Mutational analysis of a minibinder designed against phospholipase A2

The target is phospholipase A2 from Marmotini.

Target sequence: MRLVLLCGLLVAAGLTPAQGGLLNLNKMVRQVTKKIPLLNYWPYGCHCGLGGRGQPKDATDWCCQKHDCCYKHLRTYQCRPKRDHYNYTFSQGDVQCPHRGSWCEQQLCACDKEVAFCLKRNLDSHNKLLRFYRRSRCQDPTPSC

Starting binder sequence: NAELRQKIKEIKYVLKMLKRKHREAVENGADEETVNTYAVDVMLTKGDLVEVKQQLAEAIAAQ

The two are predicted to dock like this:
């Protein structure tokens, strides 16, 4: 990859702090799974992407259902999972969440780390037919968190 | 090269879909968080497209 293209991606990744939470999740999932997240996971099944309802379709979809629950839990503590920013490091295939910063930042990083590695663990069963799955087909009862 | 060309085709589809969803969210007065989510996703998908096009160009040049 050319240096100019890499510099462009770094500028895009640092655009605004208010959008930091969404950029962190996308970057982390890309780093951990080696897949383009907006092509492979958002949307996927009944729970990966905006909104979630119905029975998860497979193990990958379950990762996302649990991540949705993780964010829901954080919201009860007044965290803002899509707006709060955290810093993390990625080295040697592992994610190192911050030990400093607010409780919300630390917990948000933990939620995102869990889904990133859950998705990695389930790469072998990832089903391309569930990419862009219509939400309207998710009619079964939604599991509780 | 066929794999990279297919990936470019899929990214272009995703980009078109996300631009539509962003426009619809703005037109329908969706909340700021939803509008910003689509805007960020459009930006990231444009970056993905540039990156994969560069990978294809490099693969062709290596032949």
């Amino acid at each position: 990859m050319r240096l100019v293209l890499l510099c462009g991606l770094l500028v895009a990744a640092g655009l605004t702090p208010a959008q930091g939470g969404l950029l962190n999740l996308n970057k982390m999932v890309r780093q951990v799974t080696k897949k383009i997240p907006l092509l492979n996971y958002w949307p996927y099944g009944c729970h990966c992407g905006l909104g979630g309802r119905g029975q998860p379709k497979d193990a990958t979809d379950w990762c996302c259902q649990k991540h949705d629950c993780c964010y829901k839990h954080l919201r009860t503590y007044q965290c803002r999972p899509k707006r709060d920013h955290y810093n993390y490091t990625f080295s040697q295939g592992d994610v190192q969440c911050p030990h400093r910063g607010s409780w919300c930042e630390q917990q948000l990083c933990a939620c995102d780390k869990e889904v990133a590695f859950c998705l990695k663990r389930n790469l072998d069963s990832h089903n391309k037919l569930l990419r862009f799955y219509r939400r309207s087909r998710c009619q079964d009862p939604t599991p509780s968190c | 090269n066929a794999e990279l060309r297919q990936k470019i085709k899929e990214i272009k589809y995703v980009l078109k879909m996300l631009k539509r969803k962003h426009r619809e969210a703005v037109e329908n007065g969706a909340d700021e968080e939803t509008v910003n989510t689509y805007a960020v996703d459009v930006m990231l998908t444009k970056g993905d497209l540039v990156e994969v096009k560069q990978q294809l160009a490099e693969a062709i040049a290596a032949q």

All structures and binding effects described here are computed rather than measured, and they may be mistaken.

The first trial introduces T45S, which is predicted to make the binder bind much more strongly. In the binder's second helix, Thr45 only grazes target Leu38, as does the serine that replaces it. The new contacts arise on the first helix, where binder Val14 now rests against target Leu38 and Leu39, and binder Leu18 against Leu38. Removing a methyl group may let the helices settle more closely around these leucines. The mutation is carried forward.

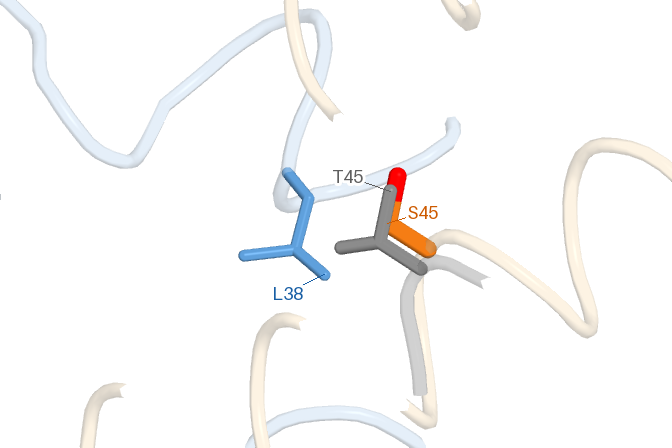
T45S beside target Leu38, with the old side chain in gray, the new one in orange and target residues in blue. Dashes in these pictures mark polar contacts in a single prediction; the description keeps to bonds found in a majority of the models.

For the M43V variant, predicted binding is stronger than that of the best design so far. Met43, on the second helix, lies against target Leu10 and Leu15. Valine contacts Leu9 and Leu10 instead, while binder Ala39 takes over the contact with Leu15. A compact hydrophobic side chain seems to fit this leucine-rich surface better than a long, flexible one. M43V joins T45S in the design.

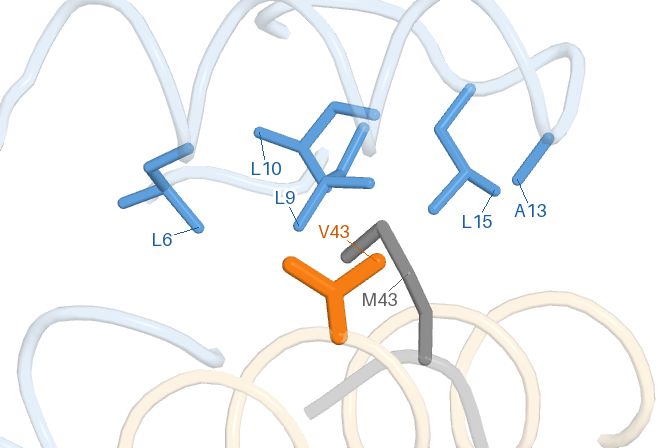
M43V with target Leu6, Leu9, Leu10, Ala13 and Leu15.

The I11Y variant binds far worse in the prediction and is dropped. Ile11, on the first helix, makes only marginal contact with target Ile36, and with tyrosine there the complex cannot be modelled reliably. The ring may be too bulky for the site, although so faint an original contact does little to explain the loss.

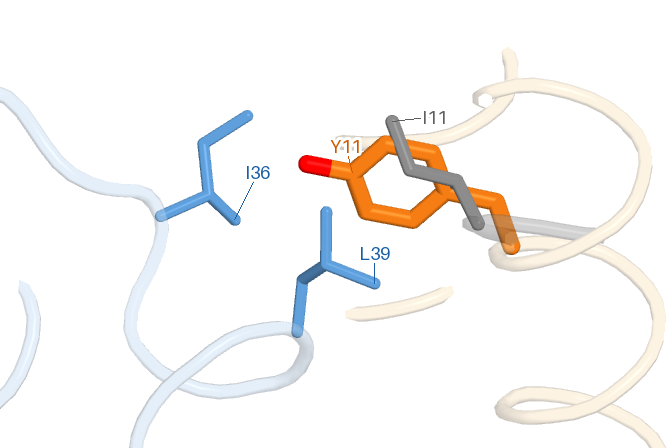
I11Y with target Ile36 and Leu39.

Swapping in D48E is expected to weaken binding greatly. Like aspartate, glutamate at this second-helix position forms a salt bridge with target Arg30 and contacts Ile36. Elsewhere, binder Glu32 gains a salt bridge with target Arg83, and binder Glu51 reaches target Met1 and the backbone of Arg2. However, binder Val14 loses target Leu38 and Leu39, and binder Met17 loses target Phe132. The extra methylene probably shifts the binder at the expense of hydrophobic packing, and Asp48 is retained.

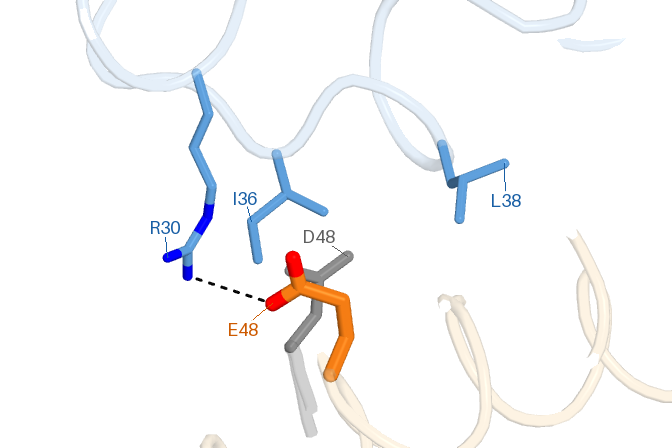
D48E with target Arg30, Ile36 and Leu38.

With L44A, computed binding is much weaker than that of the best design so far. Leu44 extends from the middle of the second helix onto target Leu23 and Asn26, whereas the alanine variant yields no dependable binding geometry. A lone methyl group presumably leaves this central space unfilled, so leucine stays.

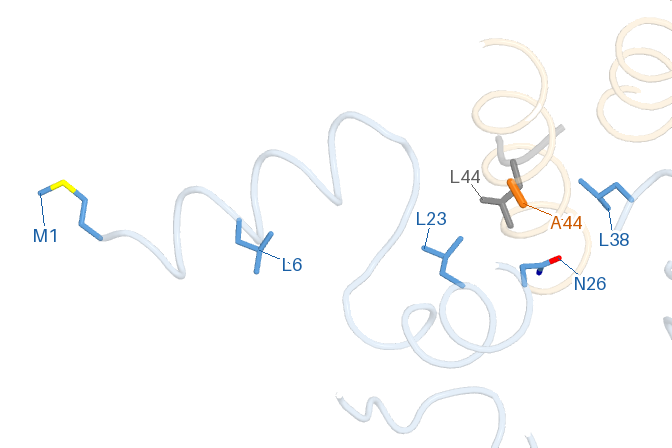
L44A with target Met1, Leu6, Leu23, Asn26 and Leu38.

The V14S variant is also predicted to bind far worse and is discarded. From the first helix, Val14 nestles among target Leu38, Leu39 and Phe132. With serine, the binder has no credible placement on the target. Serine is both smaller and more polar, and either property could be costly among these nonpolar side chains.

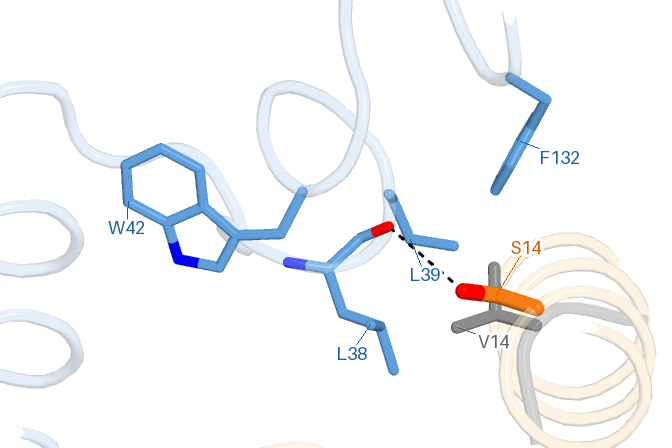
V14S with target Leu38, Leu39, Trp42 and Phe132.

Introducing V14T likewise leaves a much weaker binder in the prediction, again without a reliable complex. Threonine has nearly the shape of valine, with a hydroxyl replacing one methyl group. Taken with the serine result, this suggests that target Leu38, Leu39 and Phe132 need a nonpolar partner, and that matching the size is not enough. Val14 is kept.

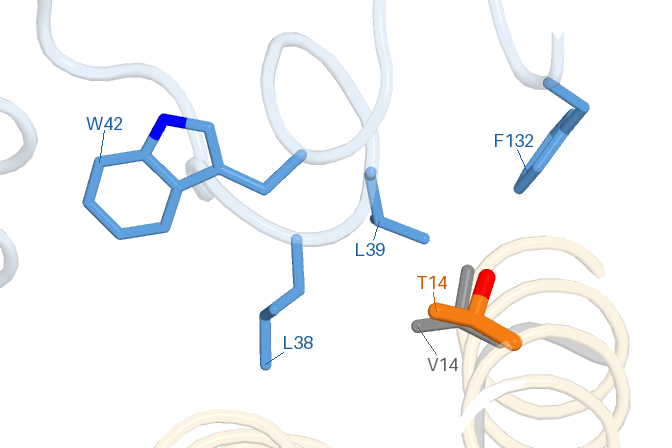
V14T with target Leu38, Leu39, Trp42 and Phe132.

For V43W, modelled binding falls below that of the best design so far. Tryptophan keeps valine's contacts with target Leu9 and Leu10 and extends to Leu6 and Leu23. Binder Glu32 also pairs with target Arg83, but binder Ala39 loses target Leu15. Since valine outperforms both methionine and tryptophan, a small side chain here probably lets the second helix sit closer to the target. Val43 remains.

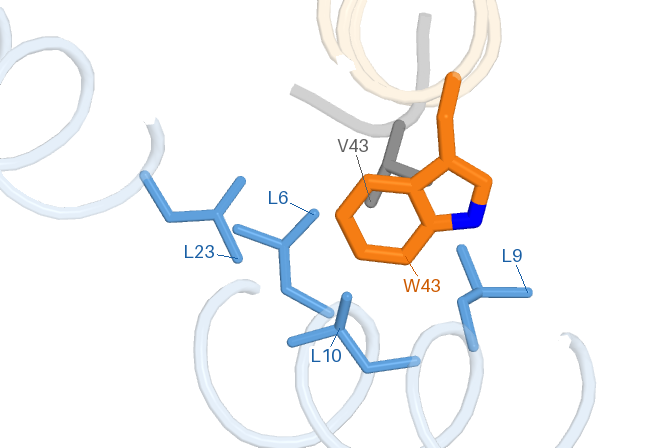
V43W with target Leu6, Leu9, Leu10 and Leu23.

The E10N variant has lower predicted affinity and is set aside. Glu10, on the first helix, lies against target Leu39 and forms a salt bridge with Arg131, and asparagine preserves only the leucine contact. Binder Tyr13 and Met17 also part from target Phe132, and binder Val40 from target Gln19. The shorter polar side chain appears to loosen the surrounding packing, so the loss cannot simply be assigned to the missing charge.

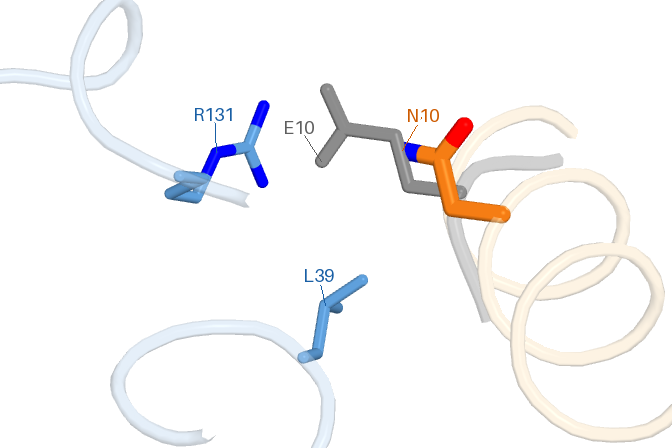
E10N with target Leu39 and Arg131.

Swapping in Y13F is expected to leave binding about the same. Either ring at this first-helix position rests on target Phe132, which suggests that the tyrosine hydroxyl contributes little. With nothing gained, Tyr13 stays.

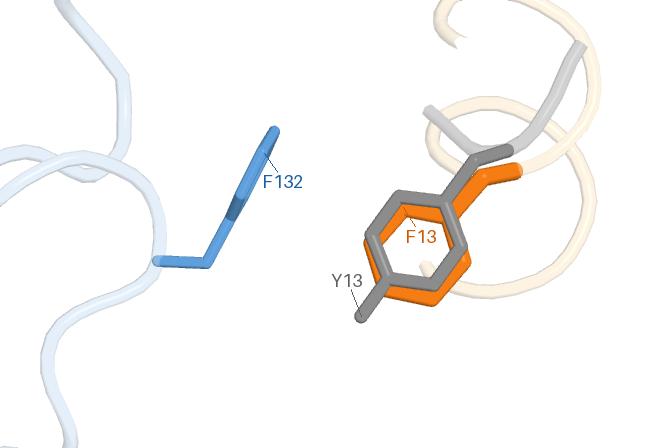
Y13F with target Phe132.

In the E33A variant, predicted binding is weaker than in the best design so far. Glu33, near the start of the second helix, lies along target Lys82, which alanine scarcely reaches. Target Arg75 is also nearby, so the mutation probably sacrifices both side-chain contact and a negative charge suited to basic surroundings. It is not adopted.

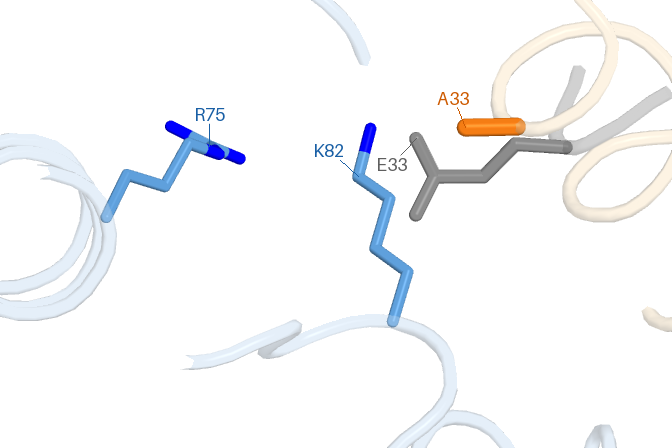
E33A with target Arg75 and Lys82.

The N36T variant shows neither gain nor loss in computed binding. Asn36, on the second helix, brushes target Gln19 and Leu22, while threonine makes fuller contact with Gln19 alone. This position seems to accept either small polar side chain, and asparagine is left in place.

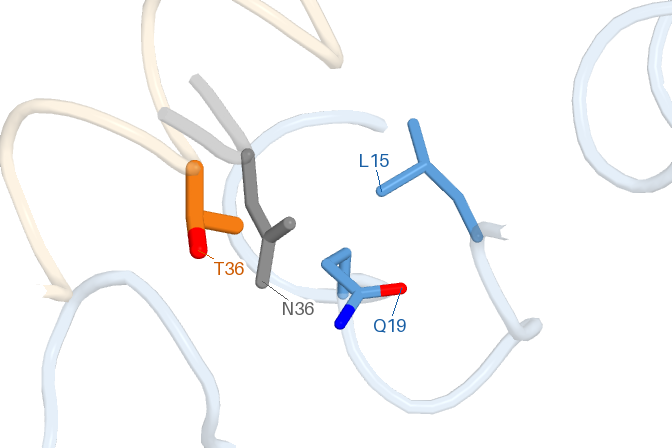
N36T with target Leu15 and Gln19.

Substituting L44M is predicted to weaken binding. Methionine keeps leucine's contacts with target Leu23 and Asn26 and adds Met1 and Leu6, so a tally of contacts would not anticipate the result. Together with the larger loss for alanine, it suggests that the site needs hydrophobic bulk and prefers the branched, less flexible leucine, which is retained.

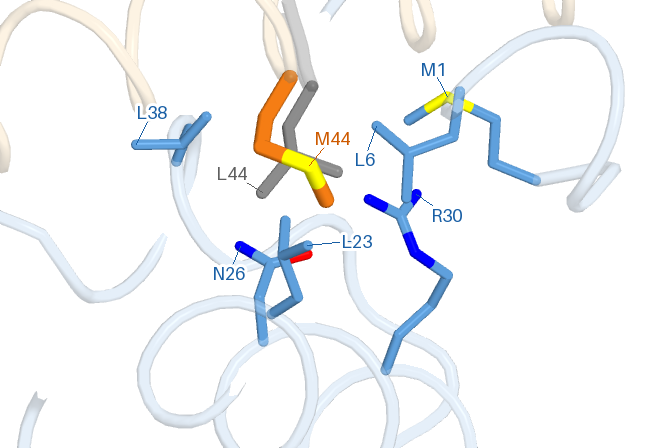
L44M with target Met1, Leu6, Leu23, Asn26, Arg30 and Leu38.

For L18F, modelled binding is weaker than that of the best design so far. Both side chains reach from the first helix to target Leu38. With phenylalanine, binder Ile11 gains target Leu39 and binder Glu32 pairs with target Arg83, but binder Glu10 loses its contact with Leu39 and binder Val14 with Leu38. The larger ring may push its neighbours out of position, and Leu18 is kept.

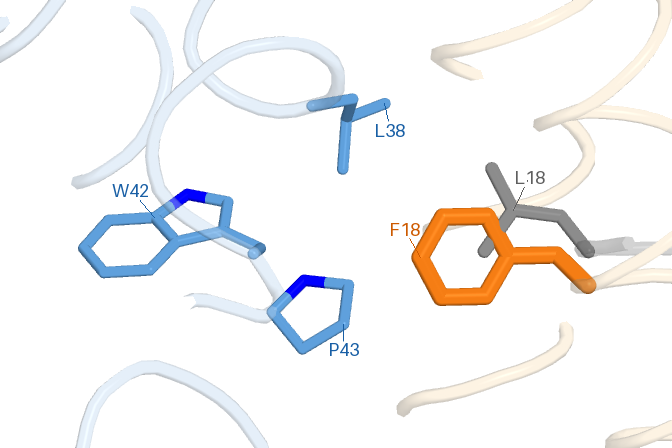
L18F with target Leu38, Trp42 and Pro43.

The E51D variant binds worse in the prediction and is not carried forward. Glu51, further along the second helix, forms a salt bridge with target Arg30, whereas aspartate contacts target Met1 instead. Binder Tyr13 also loses target Phe132, and binder Val14 loses target Leu39. Because the charge is unchanged, the likely difficulty is that aspartate is too short to reach the arginine.

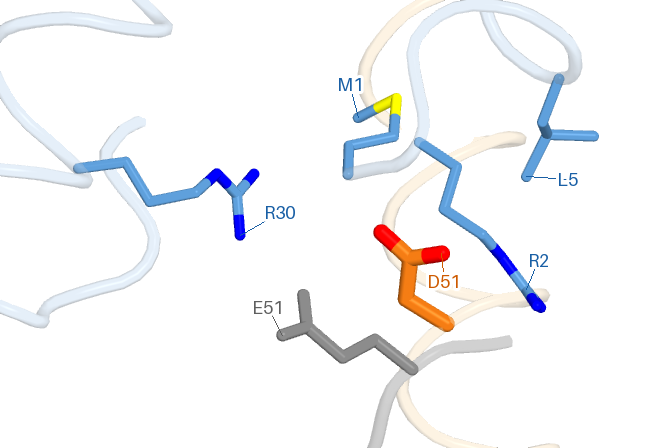
E51D with target Met1, Arg2, Leu5 and Arg30.

Swapping in D41W is expected to strengthen binding. Asp41, on the second helix, holds a carboxylate against target Leu38 without forming a salt bridge. Tryptophan keeps that contact and spreads across target Trp42, Gly49 and Leu50, while binder Thr37 comes to rest on target Leu22. The gain plausibly comes from covering a largely nonpolar surface with a broad ring in place of a charge. The mutation is carried forward.

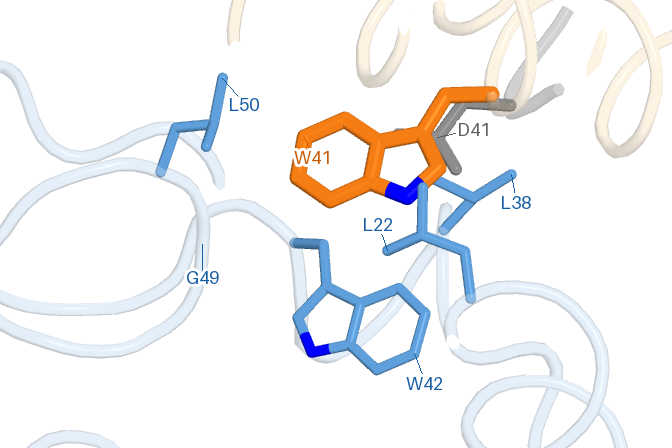
D41W with target Leu22, Leu38, Trp42, Gly49 and Leu50.

With E10M, predicted binding is on par with that of the best design so far, which now includes Trp41. Methionine keeps the contact with target Leu39 but cannot form the salt bridge with Arg131. That bridge therefore appears dispensable when the replacement is long and hydrophobic, unlike the asparagine tried earlier. Glu10 is retained.

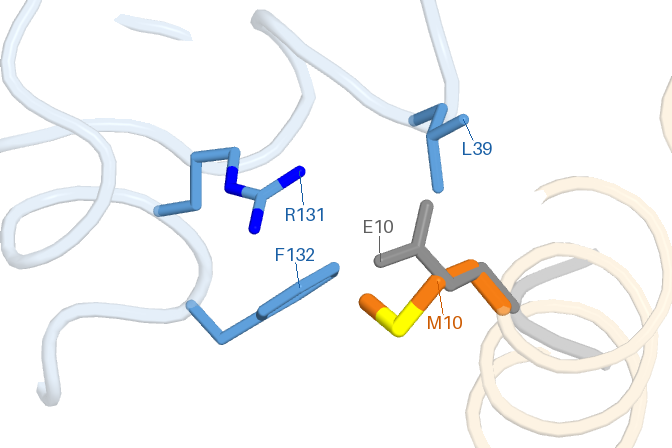
E10M with target Leu39, Arg131 and Phe132.

The best design overall combines T45S, M43V and D41W. Its interface is modelled with confidence, and it is predicted to bind far more strongly than the starting design.

Final binder sequence: NAELRQKIKEIKYVLKMLKRKHREAVENGADEETVNTYAVWVVLSKGDLVEVKQQLAEAIAAQ

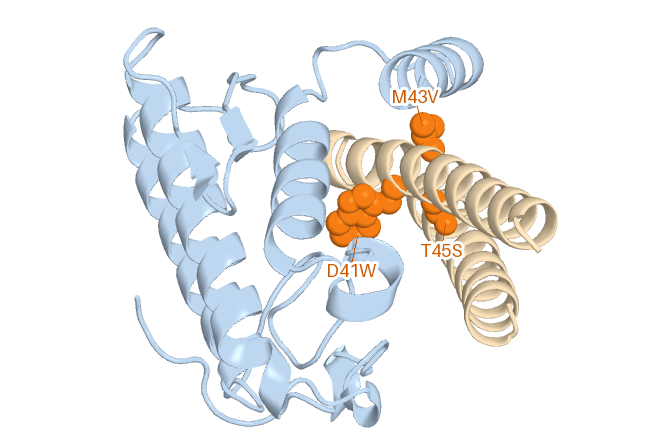
The final complex, with the target in pale blue, the binder in pale orange and the side chains that differ from the start as orange spheres.

The predictions favor a closely fitted hydrophobic interface built from both binder helices. On the first helix, Val14 supplies a nonpolar side chain for target Leu38, Leu39 and Phe132, supported by leucine at position 18 and either tyrosine or phenylalanine at 13. On the second, the preferred residues are a broad tryptophan at 41 against target Leu38, Trp42, Gly49 and Leu50, a compact valine at 43 against target Leu9 and Leu10, and leucine at 44 against target Leu23 and Asn26. Serine is strongly preferred to threonine at binder position 45, despite making little contact itself.

Around this core, the predictions favor acidic side chains of the appropriate length. Target Arg30 is best served by aspartate at binder position 48 and glutamate at 51, while binder Glu33 lies against target Lys82 and, in the final model, forms a salt bridge with Arg75. Binder position 10 accepts a long side chain, either glutamate or methionine. The substitutions to avoid are polar residues at 14, larger aromatic rings at 11, 18 and 43, alanine at 33 or 44, methionine at 44, asparagine at 10, and an exchange of one acid for the other at 48 or 51. Additional contacts are no assurance of better predicted binding, particularly when they displace existing hydrophobic packing.